The binder covered a patch of strands on 3-hydroxy-9,10-secoandrosta-1,3,5(10)-triene-9,17-dione monooxygenase reductase component, from Actinomycetes, along with a neighbouring helix and loops. This surface mixed nonpolar side chains with charged ones and exposed backbone.

Target sequence: MLRQIQPVEASEFRSVMRGFATGVTVAAADSGDGPTGTTMNSFTSVSLEPPLVLFCIGCGSRTWPVVERAGCFAVSFLCADQEPLARRFAAPGVDRFAGQEVVTAATGSPVLAEAAGFVDCRMVDAAELGDHRVVVGLVVAAGCLRDAKPLVFADGGYGSV

Starting design, an 87-residue minibinder: GNSSAEHQERKRQGYLEVIDYLMEALQKFIDAPSGEHSEADVAEARRLYAELQEMKAELQAGELTPEKVAEVWALNREAIAFLIAQR

Computed backbone of the complex, before any changes:
């Protein structure tokens, strides 16, 4: 006799996920009207060959339309001393890139010049799953920019290792 | 003005680059020495290569509509899944 399995409640799920530490990144694109980007902690590698990464972006994000129009994006890995930058790229109603030094590699996608490192990607796939979209990129350039400790997000707050 | 057309062309070129990468990876698989891969896997690689080749031609000739982009993503997904399974 099989029991019917029920998904956890959203509040329980969110509470448990606070204990899962992540790095902190900014995903950014430029579709021709200037750079746009957002902070996220959902970035991960997927495959070494082909070299694939993914991130999950909220379906209501204003950054997704720019990524989609550009067909490419870059992901900057934030350093421990960049908590203010992480908060800036999560905040509504600000010009996030104002005053930020930006560099580019292969796709023209904006990289935060003071980040620890980056991947620069062509978009290969995207899928809407629940309240987020999974975006998959083929890494066409990558680099290390600073030898610094990573910014970490856990327990609803920022830290470092 | 031209900014919409330029945006469309940059996006098209990006999709073509991904398709070219996948076709090259599949061609390397197809060209591997006899017996390295099963006949069924080589046949599947050839099928995917042909579909990517057709998609490439369609992207070079036509509009990059939302429907076309979805078709590109689906084909990319299929080719990537095949290549990963062969690791």
């Amino acid at each position: 006799m099989l029991r019917q399995i029920q998904p956890v409640e959203a509040s329980e799920f969110r509470s448990v996920m606070r204990g899962f530490a992540t790095g902190v990144t900014v995903a950014a694109a430029d579709s021709g009207d200037g750079p746009t980007g957002t902070t996220m902690n959902s970035f991960t590698s997927v495959s070494l060959e082909p070299p694939l990464v993914l991130f999950c972006i909220g379906c209501g994000s204003r950054t997704w339309p720019v990524v989609e129009r550009a067909g490419c994006f870059a992901v900057s890995f934030l350093c421990a001393d960049q908590e203010p930058l992480a908060r800036r790229f999560a905040a509504p109603g600000v010009d996030r890139f104002a005053g930020q030094e930006v560099v580019t590699a292969a796709t023209g996608s904006p990289v935060l010049a003071e980040a620890a490192g980056f991947v620069d990607c062509r978009m290969v796939d995207a899928a809407e799953l629940g309240d987020h979209r999974v975006v998959v990129g083929l890494v066409v350039a990558a680099g290390c920019l600073r030898d610094a400790k990573p910014l970490v997000f856990a327990d609803g707050g920022y830290g470092s290792v | 003005g031209n900014s919409s057309a330029e945006h469309q062309e940059r996006k098209r070129q990006g999709y073509l680059e991904v398709i070219d990468y996948l076709m090259e990876a599949l061609q390397k698989f197809i060209d591997a020495p006899s017996g390295e891969h099963s006949e069924a896997d080589v046949a599947e690689a050839r099928r995917l290569y042909a579909e990517l080749q057709e998609m490439k031609a369609e992207l070079q000739a036509g509009e990059l509509t939302p429907e076309k982009v979805a078709e590109v993503w689906a084909l990319n997904r299929e080719a990537i899944a095949f290549l990963i399974a062969q690791r």

All structures were models, and whether binding rose or fell was predicted by computation, without confirmation by measurement.

The starting design met the target with helices 1 and 3. Binder V18, Y21, W73 and I80 supplied much of the packing, and N76 hydrogen-bonded to the backbone of target V124. Binder K11, E17 and R77 formed salt bridges with target E68, R122 and D125, respectively. Each round was built on and compared with the parent, the best design up to that point.

## Round 1: H7A, L22W

In helix 1, H7 lay against target S31 and hydrogen-bonded to its backbone, while L22 had no lasting contact. The pair was predicted to boost binding and became the parent.

W22 reached target P50, whereas A7 only grazed target S31 and R69. Binder W73 and N76 replaced I80 in packing against target V124, and W73 left target W64. Aromatic rings stack well on proline, which may have outweighed the lost hydrogen bond, though neither substitution was tested alone.

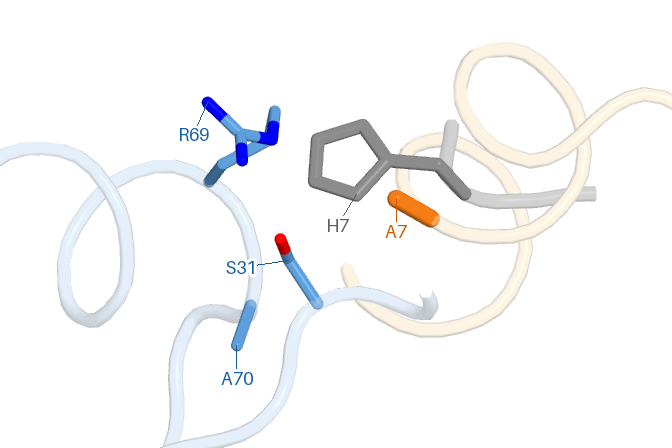
H7A near target S31, R69 and A70, with the old side chain gray, the new one orange and target residues blue. Throughout, dashed lines are the polar contacts of just the one model drawn; only those that persist from model to model count as bonds in the text.

## Round 2: S3R

S3, in the N-terminal loop, brushed target S31, G32 and D33. Arginine scored about level with the parent and was not kept. It formed a salt bridge with target D33, but an ion pair on a flexible, exposed tail may barely repay the cost of holding it in place.

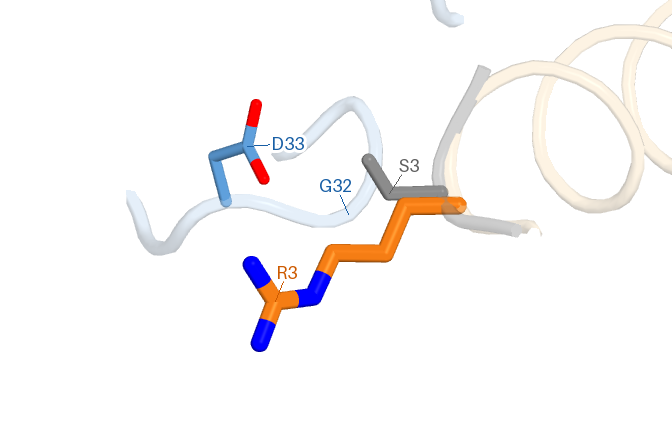
S3R beside target G32 and D33.

## Round 3: S4D, R87N

S4, at the start of helix 1, had no stable partner, and the C-terminal R87 rested on target E49 in a salt bridge. This design scored above the parent and replaced it.

D4 paired with target R69, and N87 hydrogen-bonded to the backbone of target E49. Binder A7 and K11 also settled against target R69, and W22 reached target L138. The new charge pair plausibly anchored helix 1, although its share could not be separated from that of N87.

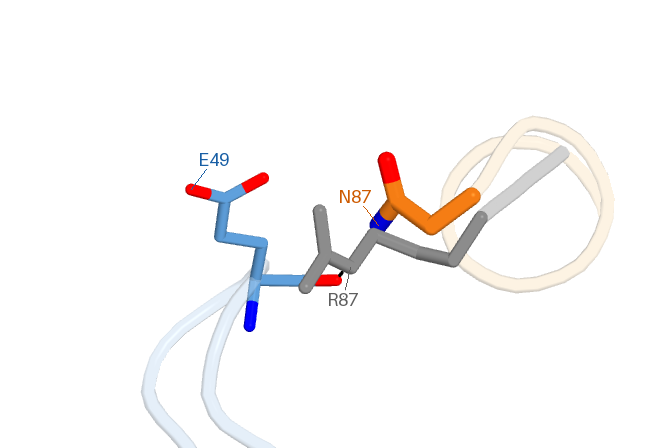
R87N next to target E49.

## Round 4: W73F

W73, in helix 3, spanned target strand residues M123, V124, D125 and A126. Phenylalanine was predicted to boost binding and was carried forward.

F73 still covered target M123 through D125 but gave up A126, and binder W22 lost target L138. The contacts alone did not explain the gain. Perhaps the smaller ring fitted the strand more comfortably.

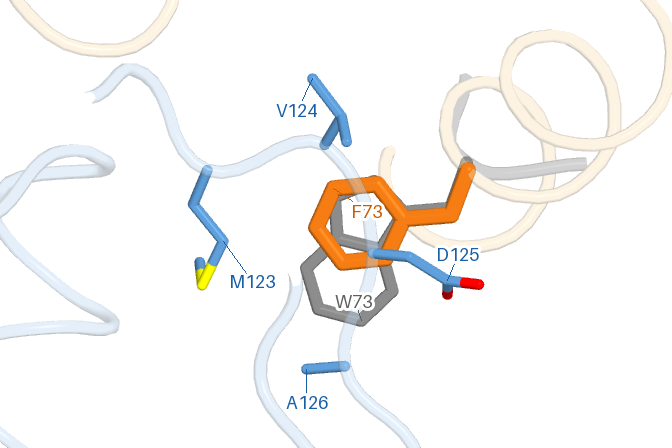
W73F over target M123, V124, D125 and A126.

## Round 5: I80Y, I84S

Further along helix 3, I80 pressed against target L52, and I84 skimmed target S47, E49 and P50. The variant scored below the parent and was dropped.

Y80 kept target L52 and added packing with target P50 and a hydrogen bond to target D125, while S84 stayed marginal. The added contacts did not account for the decline. Tyrosine may have been too bulky, or serine may have weakened the helix.

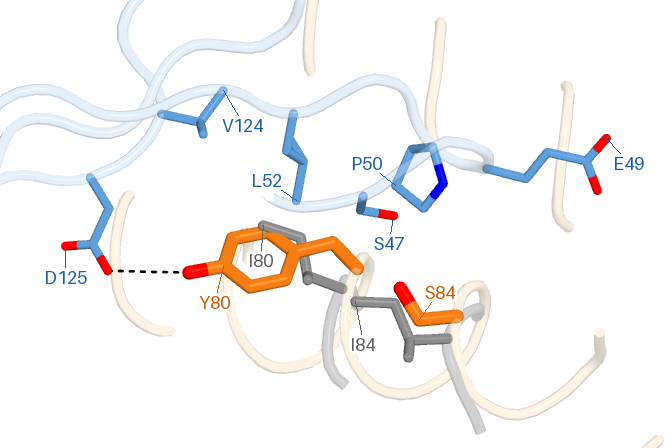
I80Y and I84S with target S47, E49, P50, L52 and D125.

## Round 6: F73R, N76L

F73 covered target M123 through D125, and N76, a helical turn away, touched target V124 and hydrogen-bonded to its backbone. Together the substitutions were predicted to diminish binding sharply, so the parent stood.

The binder could not be placed reliably, leaving its contacts unknown. Leucine's side chain cannot form a hydrogen bond, and arginine put a charge where a nonpolar ring had been. Either could have disrupted the hold on the strand.

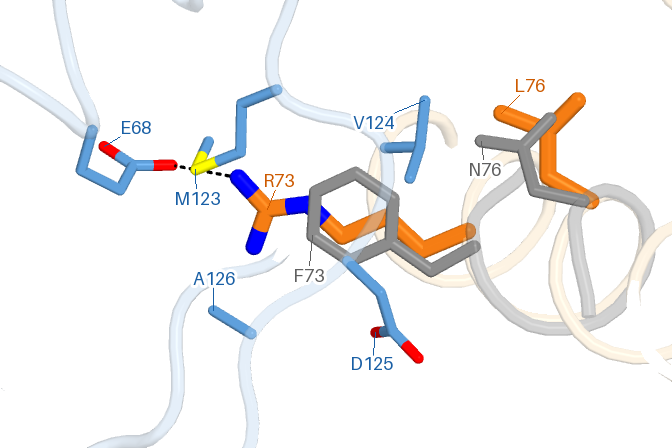
F73R and N76L with target E68 and M123 through A126.

## Round 7: S3T

In the parent, the backbone of loop residue S3 hydrogen-bonded to target R69. Threonine left predicted binding essentially unchanged, and serine was retained. T3 made only glancing contact with target R69, suggesting that the hydrogen bond contributed little.

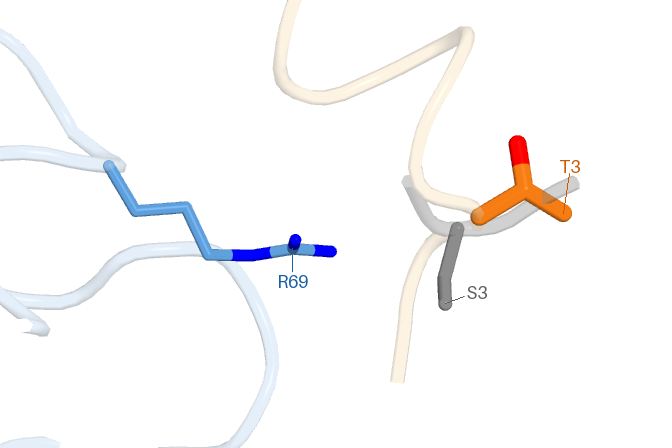
S3T beside target R69.

## Round 8: F73V, N76D

F73 lay across target M123 through D125, with N76 bonded to the backbone of target V124. The design scored far below the parent and was discarded.

V73 reached only target D125. D76 still touched target V124 but lost the hydrogen bond, while binder W22 regained target L138. Valine was probably too short to cover the strand, and aspartate, unlike asparagine, cannot donate a side-chain hydrogen bond to a backbone carbonyl. Which loss mattered more remained open.

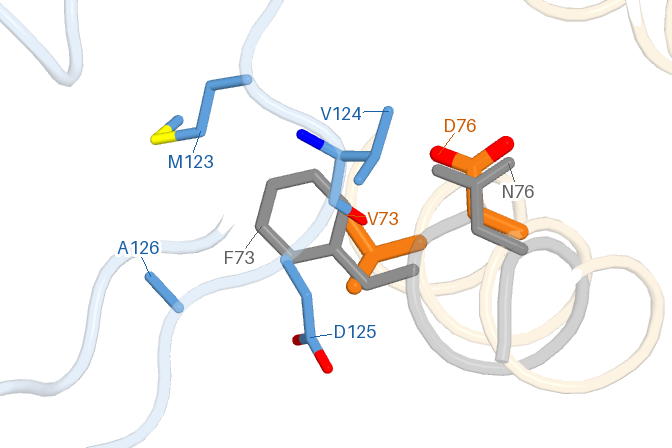
F73V and N76D against target M123 through A126.

## Round 9: D4W, R10Y, R77Y, N87R

D4 and R77 formed salt bridges with target R69 and D125, respectively. R10, in helix 1, hydrogen-bonded to the backbone of target S31, as N87 did to that of target E49. These substitutions were predicted to diminish binding greatly, and none was kept.

No dependable model of the complex emerged. Replacing charged anchors on both helices with bulky aromatics was a likely cause, but no single position could be blamed.

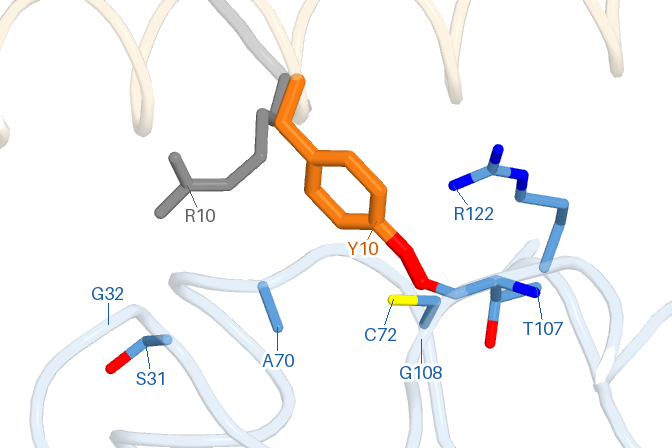
R10Y among target residues including S31, G32, A70 and R122.

## Round 10: S3N, D4L, R10E, N87T

S3 and D4 both engaged target R69, while R10 and N87 bonded to the target backbone at S31 and E49. The result scored below the parent, which stayed in place.

N3 found a hydrogen bond to the backbone of target G32, but L4 and T87 only brushed their old partners. E10 lost steady contact, and binder A7 came away from target R69. The new bond apparently could not offset the polar interactions given up.

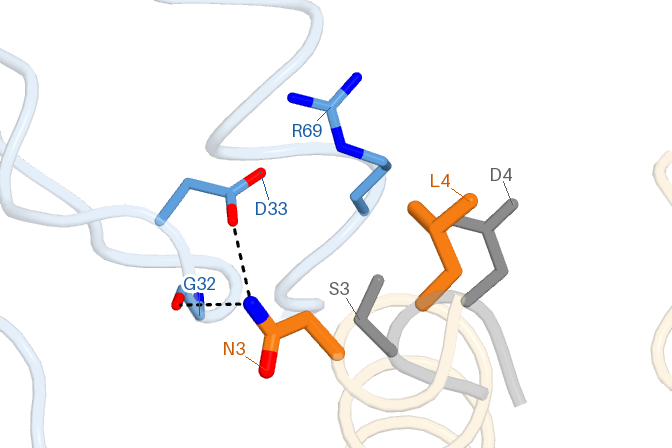
S3N and D4L near target G32, D33 and R69.

## Round 11: W22L, N87R

W22 sat on target P50, and N87 held the backbone of target E49. Restoring both starting residues was predicted to diminish binding, so W22 and N87 remained.

R87 recovered its salt bridge with target E49, but L22 had no lasting contact. Binder V18 also lost its packing with target L138, and N76 with target V124. This suggested that at least one of W22 and N87 was useful, perhaps by seating the neighbouring residues.

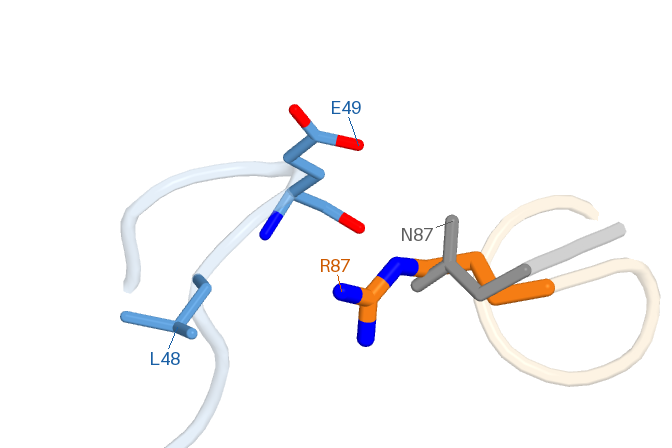
N87R beside target L48 and E49.

## Round 12: A7Y, G14D, N76F, L83I

In helix 1, A7 lay against target R69 and G14 grazed target R122. In helix 3, N76 bonded to target V124 and L83 skimmed target P50. The combination scored far below the parent and was set aside.

Its placement was too uncertain to read contacts from. Larger side chains at positions 7 and 14 may have crowded the interface, and phenylalanine could not supply the hydrogen bond of N76.

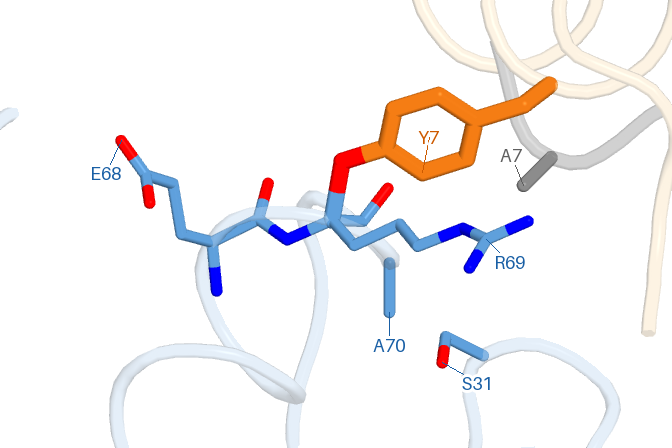
A7Y with target S31, E68, R69 and A70.

## Round 13: R77I

R77, in helix 3, lay along target D125 and formed a salt bridge with it. Isoleucine was predicted to diminish binding, and arginine was kept.

I77 preserved the packing without the charge pair, and binder W22 picked up target L138. As a lone substitution, it pointed fairly directly to the value of a positive charge opposite this aspartate.

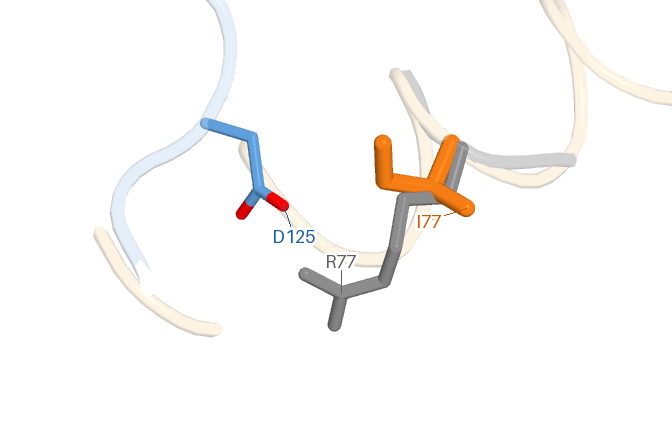
R77I facing target D125.

## Round 14: E63P

E63 sat in a binder loop with no steady hold on the target. The proline variant scored on a par with the parent and was not adopted. P63 likewise stayed clear of the target, although binder W22 gained target L138. The loop seemed to tolerate a stiffer residue without benefiting from it.

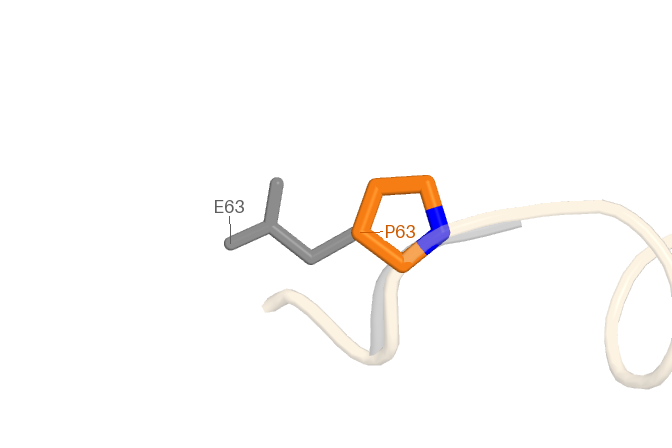
E63P, with no target residue close enough to draw.

## Round 15: N2L, Y15M, Y49R, E54Q

Y15, in helix 1, lightly touched target M123. N2 in the N-terminal loop, and Y49 and E54 in helix 2, had no stable target partners. The set was predicted to boost binding and became the parent.

L2 nestled against target G32, and their backbones formed a hydrogen bond. M15, R49 and Q54 made no steady contact, and binder R10 lost its bond to target S31. L2 offered the most visible explanation, but the other substitutions could have acted through the binder's own fold.

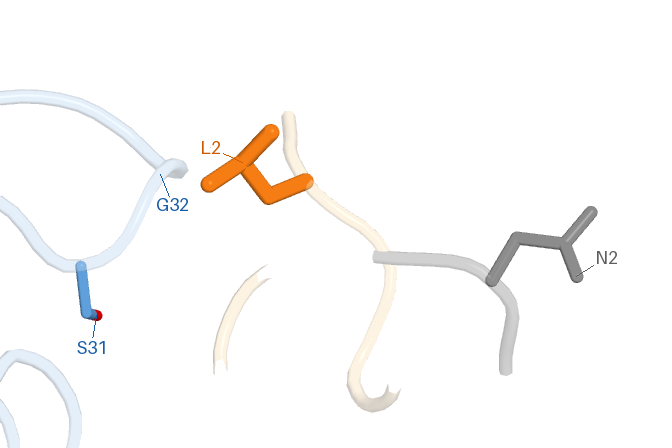
N2L near target S31 and G32, with the old binder laid onto the new pose.

## Round 16: E51A

E51, in helix 2, made no sustained contact with the target. Predicted binding was about the same with alanine, and the parent was retained. A51 also stayed off the interface, which probably explained the indifference.

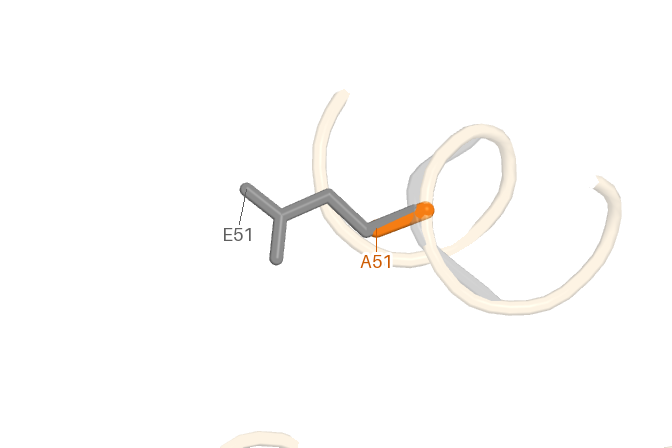
E51A, with no target residue within drawing range.

## Final design

The best design came from round 15 and carried N2L, S4D, H7A, Y15M, L22W, Y49R, E54Q, W73F and R87N. It scored far above the starting design, and its interface was modelled with confidence.

Final sequence: GLSDAEAQERKRQGMLEVIDYWMEALQKFIDAPSGEHSEADVAEARRLRAELQQMKAELQAGELTPEKVAEVFALNREAIAFLIAQN

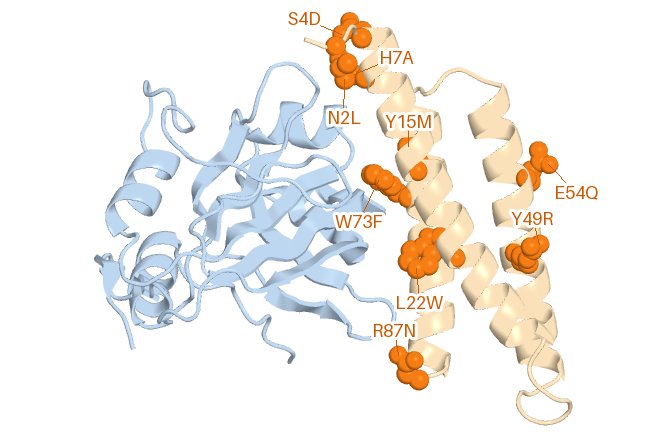
The whole final complex, with the target pale blue, the binder pale orange and side chains that differ from the start as orange spheres.

## What the target wanted from a binder

On the target strand from M123 to D125, the predictions favored phenylalanine over tryptophan at binder position 73, a hydrogen-bonding asparagine at 76 and a positive charge at 77. Every design that replaced N76 fell far below its parent, though each carried other substitutions too. Nearby, the nonpolar and aromatic side chains of binder V18, Y21, W22 and I80 covered target P50, L52, V124 and L138.

Around this core, the favored designs matched charges, with binder D4, K11 and E17 opposite target R69, E68 and R122. They also kept a small residue at position 7 and tied both termini to the target backbone, through binder L2 at target G32 and binder N87 at target E49.

The predictions argued against removing the charges at binder positions 4 and 77, and against combinations that made position 73 small or charged, enlarged 7 and 14, or paired tyrosine at 80 with serine at 84. Single substitutions at positions 3, 51 and 63 made little difference, and extra contacts alone did not guarantee better predicted binding.